# Design review: an antibody Fv against a planctomycete DUF5615 protein

The target is a DUF5615 domain-containing protein from Planctomycetia.

Target sequence: MQAVIRYLLDENVPHAIAHGLRQRGVEVVTASDVELLSVDDELIVEYAVTEGYVVFTQDDDFLRIHSKGEKHAGIVYSKQGKRTLGEIIRYLKLLAEVLESDEFQGQLEYY

Starting antibody Fv, VH and VL, with residues numbered sequentially along each chain: VH: QVQLQQSAAELARPGASVKMSCKASGYTFRRNYIHWIKQRPGQGLEWIGYIKLFIGLAEYNQKFRDKTTLTADKSSSTAYMQLSSLTSEDSAVYYCARQPLGTFYLDYWGQGTLVTVSA VL: QAVVTQESALTTSPGETVTLTCRSSTGLDPDLILTNWVQEKPDHLFTGLIGGTFNRAPGVPARFSGSLIGDKAALTITGAQTEDEAIYFCALIYYPHYVFGGGTKLTVL

Predicted structure:
């Protein structure tokens, strides 16, 4: 598969990250874009698996999904306050440049 | 056949720096993390950090952040760890270990590099 | 920083089932913490056995299994063999940080 990494941003992720990624040519959707506001995290992950999105989140509930062995198409986690918005945007762009989506299936990446 | 070959033992004086290597063979180098682990005589294992070979960025145990620098060279399939401002507390065996991308385990370990710091 | 505690030594016999445990001083949140198990054989031969609490590395014999028992991570050897005599380290992972236990020396008599 030739698929480029595409991101789904959890509802609590600042919208500036979506805008910065789009300006840099990275495909990204927010929970608002796909009408998944105020839904269980498992539904967000299920949607991401179906549509081929890597989830970017700052919510450690997604770490629980990973540690329980539940299927996902990849998760990037960044603890709130650890990184600036600009650092996150640059990292997610670089990650999408160096890996394909099939290489990232089921991976938990911490930044 | 996966192998991690580490560089030879180092003898150094306090205040010096050493740089050790971990050369990989038998697998795709960049699709891995390389972890570095310290073992002092009669003591357990202490995690230093890892380098994400696919992106070239490192994460460190805070204890070692000012002590260590992790790097890699894709063309030679080699990861490096530099220890700076050596003290006797740095005398230990240092291991590299790989974690394949998409997995949970540190499956293959190098044989270790002994660092001895003495006046 | 958390201290990870393991039994210092255990003795078993060939064919017996033995369980090694791994506990955090600050309490284990089994839903957030991943666990690795590593075997050290003589001459500093380290091999990864288990990662992600439950997942055997390729080539690891099926007699090795990882689990959670209450607030502890566990490594069980079902039908221990003499070649399983080794030191076993666990590591608790609060991504990205690993904290190793002191190791359990397993003797198989």
């Amino acid at each position: 598969m030739q698929a480029v990494i595409r991101y789904l941003l959890d509802e609590n992720v600042p919208h500036a990250i979506a805008h910065g990624l789009r300006q840099r040519g990275v495909e990204v959707v927010t929970a608002s874009d796909v009408e998944l506001l105020s839904v269980d995290d498992e539904l967000i992950v299920e949607y991401a698996v179906t549509e081929g999105y890597v989830v970017f989140t700052q919510d450690d509930d997604f770490l629980r999904i990973h540690s329980k062995g539940e299927k996902h198409a990849g998760i990037v986690y960044s603890k709130q306050g650890k990184r600036t918005l600009g650092e996150i945007i640059r990292y997610l762009k670089l990650l999408a440049e160096v890996l394909e989506s099939d290489e990232f299936q089921g991976q938990l990446e911490y930044y | 056949q996966v192998q991690l070959q580490q560089s030879a033992a180092e003898l150094a004086r306090p205040g010096a720096s050493v740089k050790m290597s971990c050369k990989a063979s038998g697998y795709t180098f960049r699709r891995n993390y390389i972890h570095w682990i310290k073992q002092r005589p009669g003591q357990g294992l202490e995690w230093i950090g890892y380098i994400k070979l696919f992106i070239g960025l490192a994460e460190y145990n805070q204890k070692f952040r000012d002590k260590t620098t992790l790097t890699a060279d894709k063309s030679s399939s080699t990861a490096y760890m530099q220890l700076s401002s050596l003290t006797s507390e740095d005398s230990a065996v240092y291991y590299c270990a790989r974690q394949p991308l998409g997995t949970f385990y540190l499956d293959y370990w190098g044989q270790g590099t002994l660092v001895t710091v003495s006046a | 920083q958390a201290v990870v505690t393991q039994e210092s030594a255990l003795t078993t016999s060939p064919g017996e089932t033995v369980t090694l445990t791994c506990r955090s001083s600050t309490g284990l949140d089994p839903d957030l913490i991943l666990t690795n198990w590593v075997q050290e054989k003589p001459d500093h031969l380290f091999t990864g056995l288990i990662g992600g609490t439950f997942n055997r590395a390729p080539g690891v014999p099926a007699r090795f299994s990882g689990s959670l028992i209450g607030d502890k991570a566990a490594l069980t050897i079902t039908g221990a063999q003499t070649e399983d005599e080794a030191i076993y380290f666990c590591a608790l992972i609060y991504y990205p940080h690993y904290v190793f236990g002191g190791g359990t020396k397993l003797t198989v008599l």

Every structure and every verdict on binding below was computed from modelled complexes, and nothing was measured.

## CDR-L1 beside target Arg64

With the mutation VL Asp29Gly, the starting design was predicted to bind the target about as strongly as before. Asp29 sits in CDR-L1, where its negative charge formed a salt bridge with the target's Arg64. Glycine has no side chain to replace that and made no lasting contact. VL Asp31 and Leu32 also lost their packing against Arg64, while VL Ile33 gained a contact with target Leu63. Asp31 kept its own salt bridge to Arg64, which may be why losing the second acid cost so little. The mutation was not carried forward.

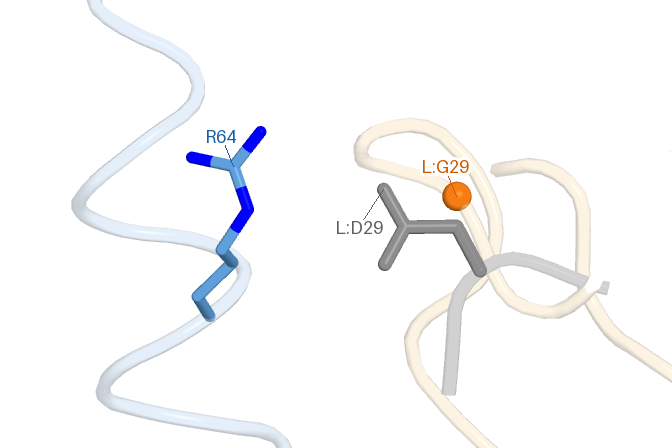
Close-up of VL Asp29Gly with target Arg64; the old side chain is gray, the new one orange and the target residue blue. Throughout, dashed lines are the polar contacts of just the one model drawn; the description keeps to bonds found in a majority of the models.

## CDR-H1 and CDR-L3 at the edges of the interface

Against the best design so far, still the starting one, VH Arg31Lys plus VL Tyr95Phe was predicted to leave a better binder. In CDR-H1, Lys31 did what Arg31 had done, resting against target Glu103 and forming a salt bridge with it. In CDR-L3, Tyr95 had touched target Leu108 and Tyr110; Phe95 kept both and added Leu63 and Glu109. The wider contact of the less polar ring may have helped, but the two mutations were not separated. Both were carried forward.

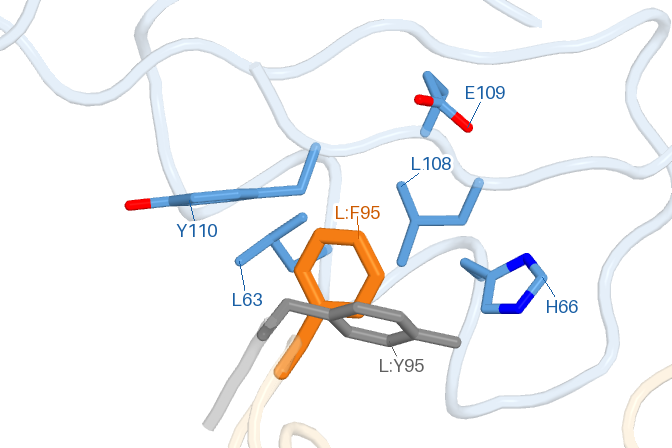
Close-up of VL Tyr95Phe with target Leu63, His66, Leu108, Glu109 and Tyr110.

The next mutant combined VH Ile55Asn with VL Phe95Tyr, which put the original tyrosine back. Against the target, it made for a worse binder than the best design so far, by prediction. In CDR-H2, Ile55 had packed against target Tyr91, Leu94 and Leu95; Asn55 kept only light contact with the first two. Tyr95 turned to a different set of target residues, packing against Tyr77, Lys82 and Tyr110 and hydrogen-bonding to Lys82 and to the backbone of Tyr111. The whole pose shifted, and VH Arg30 and Tyr33 lost their hydrogen bonds to the backbone of Val98 and to Gln107. A polar side chain at 55 probably suits this greasy stretch of helix poorly, though the share of each mutation is unknown. Neither was kept.

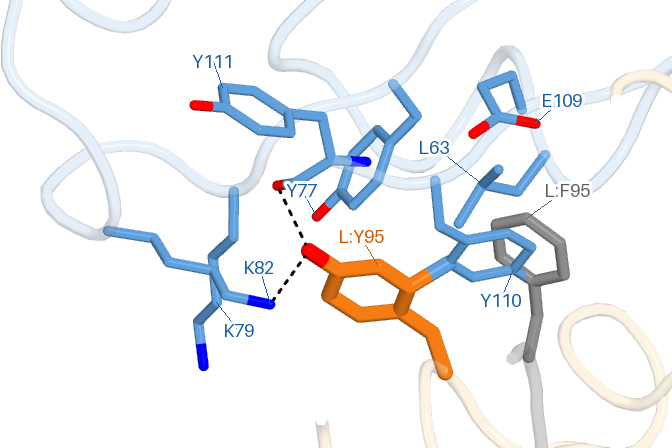
Close-up of VL Phe95Tyr with target Leu63, Tyr77, Lys79, Lys82, Glu109, Tyr110 and Tyr111.

## CDR-H2 on the target helix, with CDR-H3 and CDR-L1 alongside

As for VH Phe54Trp, the mutant was predicted to end up binding far worse than the best design so far. Phe54, in CDR-H2, had packed against target Leu95, Leu99 and Glu109. Trp54 made only slight contact with Tyr91, Val98 and Glu109. Nearby, VH Tyr33 lost its hydrogen bond and packing with Gln107, and VH Ile55 lost Leu95. Tryptophan is aromatic too, so its extra bulk is the likelier problem. The mutation was dropped.

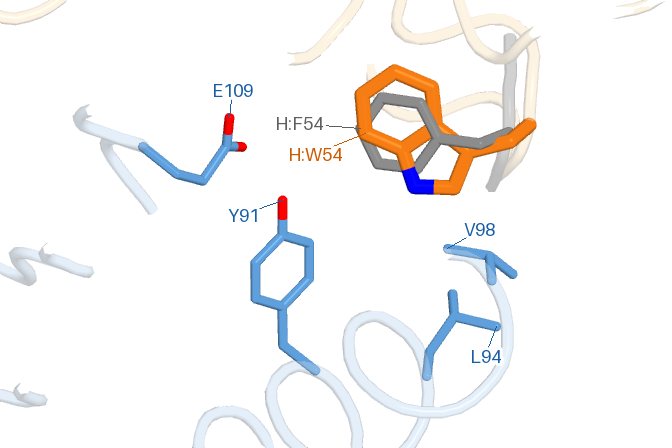
Close-up of VH Phe54Trp with target Tyr91, Leu94, Val98 and Glu109, the old binder laid onto the new pose.

With VH Leu101Pro plus VL Asp31Asn, the best design so far was predicted to bind the target less strongly. In CDR-H3, Leu101 had packed against target Leu99, Glu103 and Gln107, and Pro101 kept only Leu99. In CDR-L1, Asp31 had held Arg64 through a salt bridge and Ser67 through its backbone; Asn31 merely brushed Asp60 and Leu63. VH Phe54 gained contacts with Tyr91 and Leu94, but VH Arg30 and Tyr33 lost hydrogen bonds. Asparagine carries no charge to pair with Arg64, which may have contributed, though the proline could equally be to blame. Neither mutation was kept.

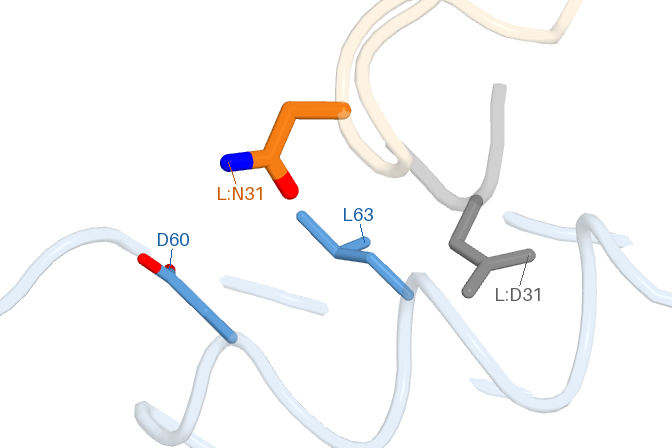
Close-up of VL Asp31Asn with target Asp60 and Leu63, the old binder laid onto the new pose.

Against the best design so far, VH Ile55Leu was predicted to leave a far poorer binder. Ile55 had packed against target Tyr91, Leu94 and Leu95, and Leu55 held only the first two. VH Tyr33 lost its packing on Gln107 and VH Leu101 lost Glu103, while VH Phe104 gained Leu108. Leucine is as greasy and as large as isoleucine, so the difference probably lies in its shape; the few lost contacts look small beside so large a predicted drop. Ile55 stayed.

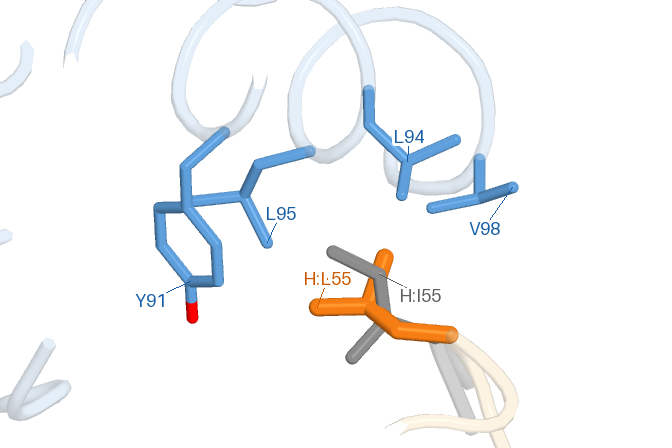
Close-up of VH Ile55Leu with target Tyr91, Leu94, Leu95 and Val98.

The next mutant carried VH Tyr50Arg plus VH Glu59Tyr, both in CDR-H2. Against the target, it made for a far worse binder than the best design so far, by prediction. Tyr50 had made only marginal contact with target Tyr110, while Glu59 had formed salt bridges with Lys82 and Arg83 and packed against Tyr110. In the mutant, neither new side chain could be placed with any confidence, so its contacts cannot be read. Swapping an acid for a neutral residue opposite two basic ones is a plausible part of the loss, but the mutations were not tested apart. Both were discarded.

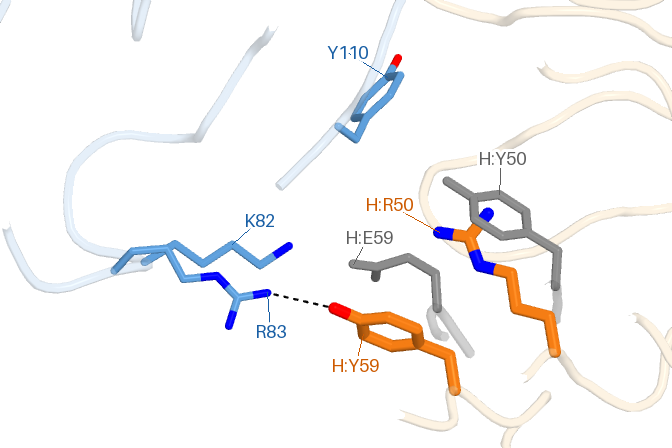
Close-up of VH Glu59Tyr and VH Tyr50Arg with target Lys82, Arg83 and Tyr110.

## CDR-H3 and the VL loops around target Tyr110

As for VH Leu101Tyr plus VL Phe95Met, the mutant was predicted to end up binding worse than the best design so far. Tyr101 kept Leu101's contact with target Leu99 and gained a hydrogen bond to Glu109, but lost Glu103 and Gln107. Met95 touched only Tyr110, where Phe95 had also reached Leu63, Leu108 and Glu109. VH Lys52 lost its packing on Glu109 as well. One new hydrogen bond apparently did not make up for the lost packing, and which mutation did more harm is unclear. Neither was carried forward.

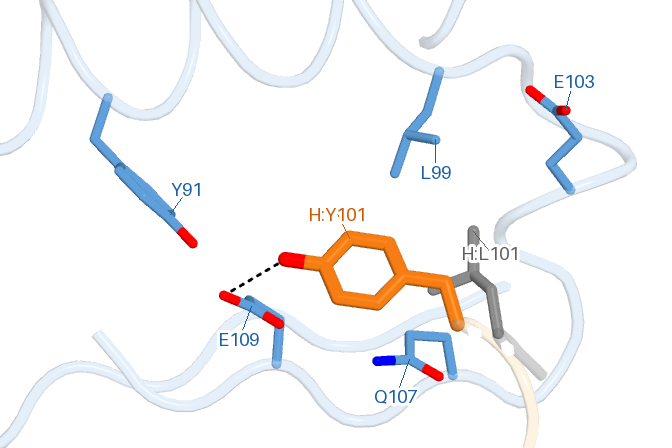
Close-up of VH Leu101Tyr with target Tyr91, Leu99, Glu103, Gln107 and Glu109.

With VL Leu32Lys plus VL Leu34Phe, the best design so far was predicted to bind the target more strongly. Both residues are in CDR-L1. Leu32 had packed against target Leu63 and Arg64, whereas Lys32 made no lasting contact in this model. Leu34 had covered His66 and Ser67; Phe34 kept these and extended to Leu108 and Tyr110. The pose shifted, with VH Lys31 moving from packing on Glu103 to Val98 and Leu99. The larger aromatic ring at 34 probably helped by covering more of the target, though the lysine's share was not isolated. Both mutations were carried forward.

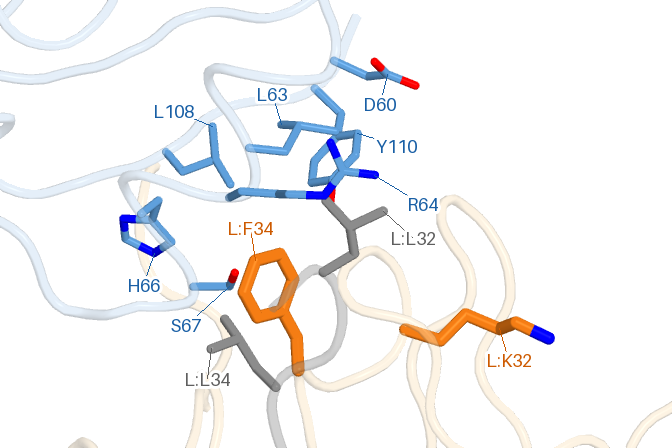
Close-up of VL Leu34Phe and VL Leu32Lys with target Asp60, Leu63, Arg64, His66, Ser67, Leu108 and Tyr110.

## CDR-H2 and CDR-H3 between helix and strand

Against the best design so far, VH Lys52Arg plus VH Phe54Met was predicted to leave a poorer binder. Arg52 kept Lys52's salt bridge with target Glu109 and its hydrogen bonds to Tyr91 and the backbone of Tyr110. It also packed on Tyr111, but came close to Arg83, which carries the same charge. Met54 matched Phe54's contacts with Tyr91, Leu94, Leu95 and Val98. VH Ile55 lost Leu94 and VH Leu57 lost Tyr111. Repulsion between the two arginines may explain part of the result, but the pair cannot be untangled. Neither mutation was kept.

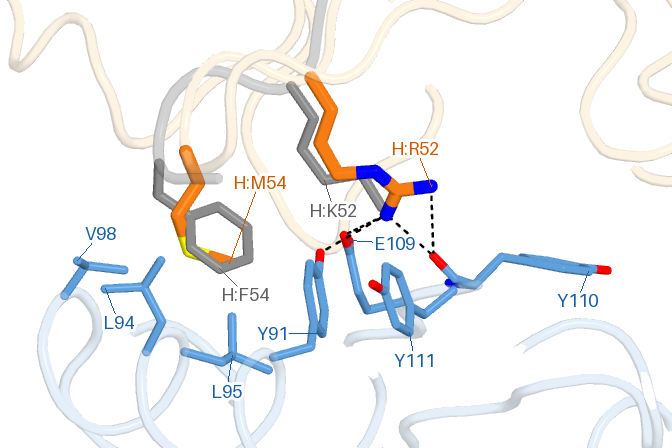
Close-up of VH Lys52Arg and VH Phe54Met with target Tyr91, Leu94, Leu95, Val98, Glu109, Tyr110 and Tyr111.

The VH Thr103Gln mutant changed one residue in CDR-H3. Against the target, it made for a far worse binder than the best design so far, by prediction. Thr103 had only grazed target Gln107, and Gln103 did the same. Elsewhere, VH Lys31 lost Leu99, Tyr33 lost its packing on Glu109 and Phe54 lost Val98, while Glu59 gained a salt bridge with Lys82. These changes do not account for so large a predicted drop. Threonine stayed.

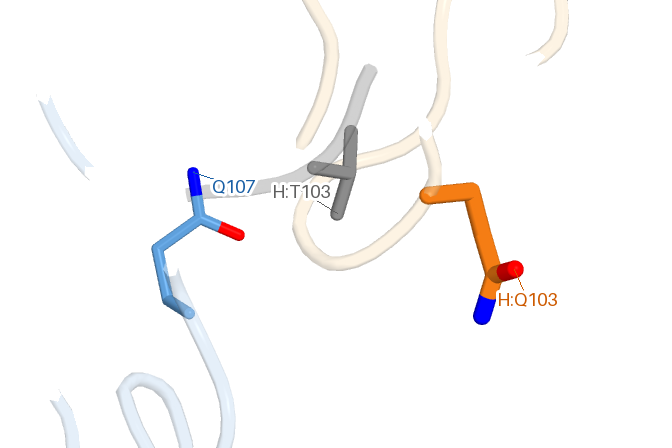
Close-up of VH Thr103Gln with target Gln107.

As for VH Lys52His plus VL Phe95Met, the mutant was predicted to end up binding far worse than the best design so far. Lys52 had formed a salt bridge with target Glu109, packed against Tyr91, and hydrogen-bonded to Tyr91 and the backbone of Tyr110. His52 held none of these. Met95 kept the contact with Tyr110 that Phe95 had made. VH Phe54 also lost Tyr91 and Leu95, and VH Phe104 lost Tyr110. Histidine is shorter and usually uncharged, so it is a weak substitute opposite Glu109, though methionine may have added to the loss. Both mutations were dropped.

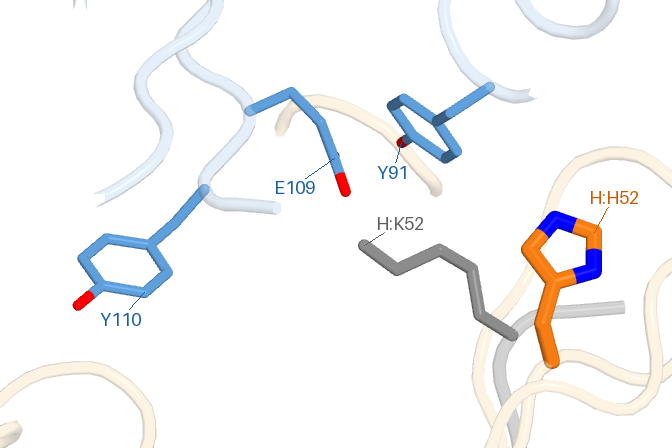
Close-up of VH Lys52His with target Tyr91, Glu109 and Tyr110.

With VH Phe54Glu plus VL Phe95Ile, the best design so far was predicted to bind the target far less strongly. Phe54 had packed against target Tyr91, Leu94, Leu95 and Val98, and Glu54 kept only Leu94. Ile95 added Leu63 and Tyr77 to Phe95's contact with Tyr110, while VL Phe34 lost Tyr110. A negative charge on a mostly nonpolar patch is the likelier fault, but isoleucine was not tested alone. Neither mutation was carried forward.

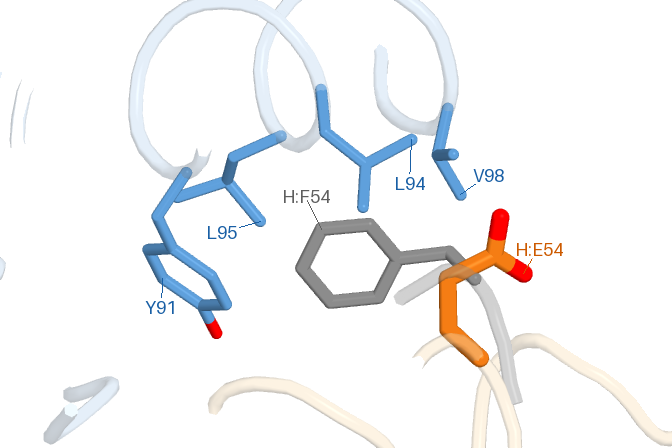
Close-up of VH Phe54Glu with target Tyr91, Leu94, Leu95 and Val98.

## CDR-L3 at target Leu63 and Tyr110

Against the best design so far, VL Phe95Leu was predicted to leave a better binder. Phe95 had packed only against target Tyr110 in this pose; Leu95 kept that and reached Leu63. VL Phe34 moved its packing from Leu108 and Tyr110 to Leu63, and VH Tyr50 gained both packing and a hydrogen bond with Tyr110. A compact, greasy side chain seems to fit here and leave room for its neighbors. As the only change, leucine can take the credit for the predicted gain, and it was carried forward.

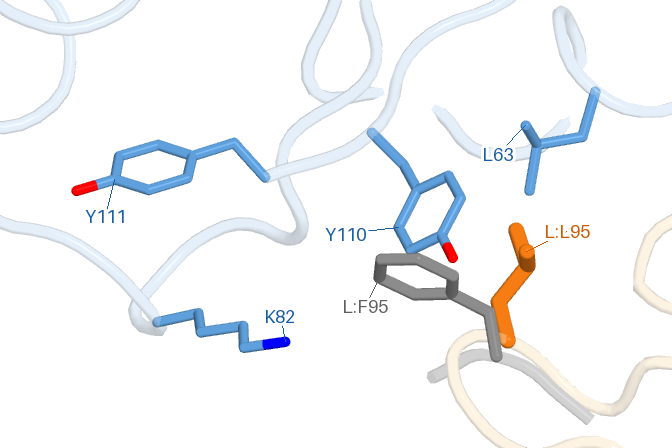
Close-up of VL Phe95Leu with target Leu63, Lys82, Tyr110 and Tyr111.

## VH Phe54 and Phe104

The next mutant combined VH Phe54Leu in CDR-H2 with VH Phe104Leu in CDR-H3. Against the target, it made for a worse binder than the best design so far, by prediction. Leu54 kept target Leu94 and Val98 but lost Tyr91 and Leu95. Leu104 kept Leu108 but lost Tyr110. VH Gly102 also lost a backbone-to-backbone hydrogen bond with Leu108, although VH Lys31 gained one to the backbone of Val98. Two smaller, non-aromatic side chains probably covered the target less well. Both phenylalanines stayed.

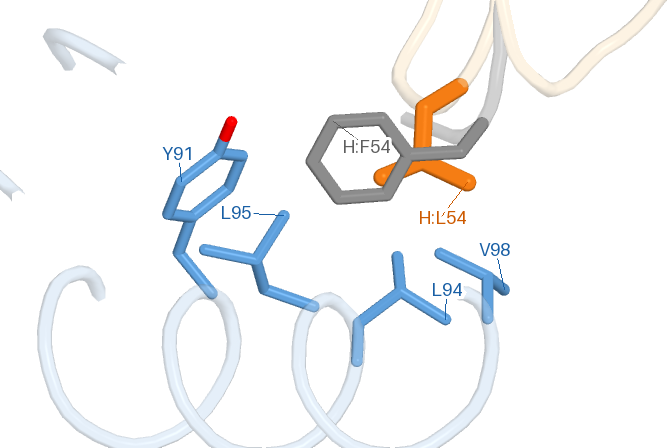
Close-up of VH Phe54Leu with target Tyr91, Leu94, Leu95 and Val98.

As for VH Phe104Leu alone, the mutant was predicted to end up binding far worse than the best design so far. Phe104 had packed against target Leu108 and Tyr110, while Leu104 made only faint contact with His66. VH Tyr50 lost both its packing and its hydrogen bond with Tyr110, and VH Lys31 lost Leu99. The smaller side chain probably leaves the strand poorly covered. The mutation was not kept.

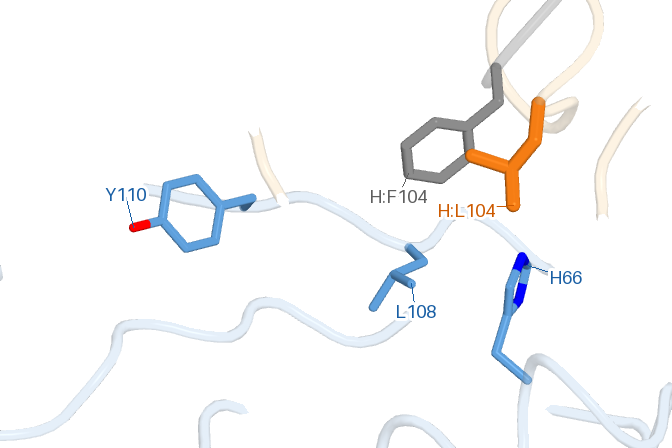
Close-up of VH Phe104Leu with target His66, Leu108 and Tyr110.

## The best design overall

The best design overall was therefore the one reached with VL Phe95Leu. It differs from the start by VH Arg31Lys, VL Leu32Lys, VL Leu34Phe and VL Tyr95Leu, and it was predicted to bind far better than the starting design.

Final sequence, VH and VL: VH: QVQLQQSAAELARPGASVKMSCKASGYTFRKNYIHWIKQRPGQGLEWIGYIKLFIGLAEYNQKFRDKTTLTADKSSSTAYMQLSSLTSEDSAVYYCARQPLGTFYLDYWGQGTLVTVSA VL: QAVVTQESALTTSPGETVTLTCRSSTGLDPDKIFTNWVQEKPDHLFTGLIGGTFNRAPGVPARFSGSLIGDKAALTITGAQTEDEAIYFCALIYLPHYVFGGGTKLTVL

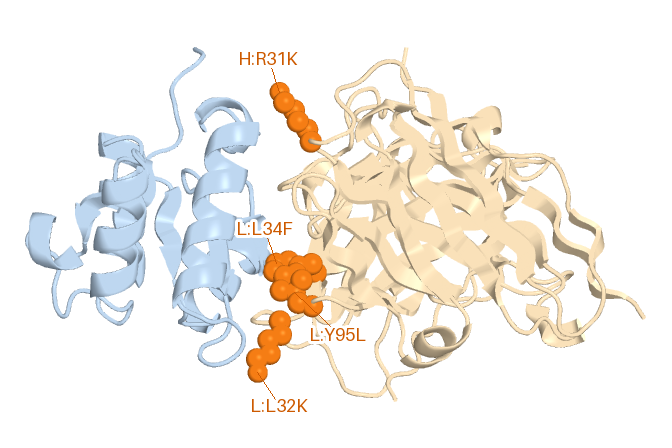
The whole final complex, target pale blue and binder pale orange, with the side chains that differ from the start as orange spheres.

## What this target wants from a binder

The predictions favor a greasy VH surface against the target helix that carries Tyr91, Leu94, Leu95 and Val98. Position 54 of VH wants phenylalanine: tryptophan alone was predicted to be far worse, and methionine, glutamate and leucine all appeared in weaker pairs. Position 55 wants isoleucine, since even leucine was predicted to cost a great deal.

On the strand, VH Phe104 should stay aromatic to cover Leu108 and Tyr110. VH Lys52 is best left as lysine, facing Glu109; arginine and histidine were each tried only alongside another mutation, so that lesson is less firm. The same doubt applies to keeping VH Leu101, Tyr50 and Glu59, the last of which pairs with Arg83 in the final model. VH Thr103 should also stay, though the contacts do not show why.

On the VL side, position 95 favors leucine, touching Leu63 and Tyr110. Being greasy is not enough there, because methionine and isoleucine appeared only in weaker pairs. Phenylalanine at 34 covers Leu63, His66 and Ser67, and Lys32 pairs with Asp60 in the final model, but these two arrived together. Asp31 is worth keeping for its salt bridge with Arg64, while Asp29 looks dispensable.

What to avoid, on these predictions, is charge or extra bulk at VH 54, a polar residue at VH 55, and trimming VH Phe104. Charged side chains belong opposite their partners: basic ones near Asp60, Glu103 and Glu109, acidic ones near Arg64 and Arg83.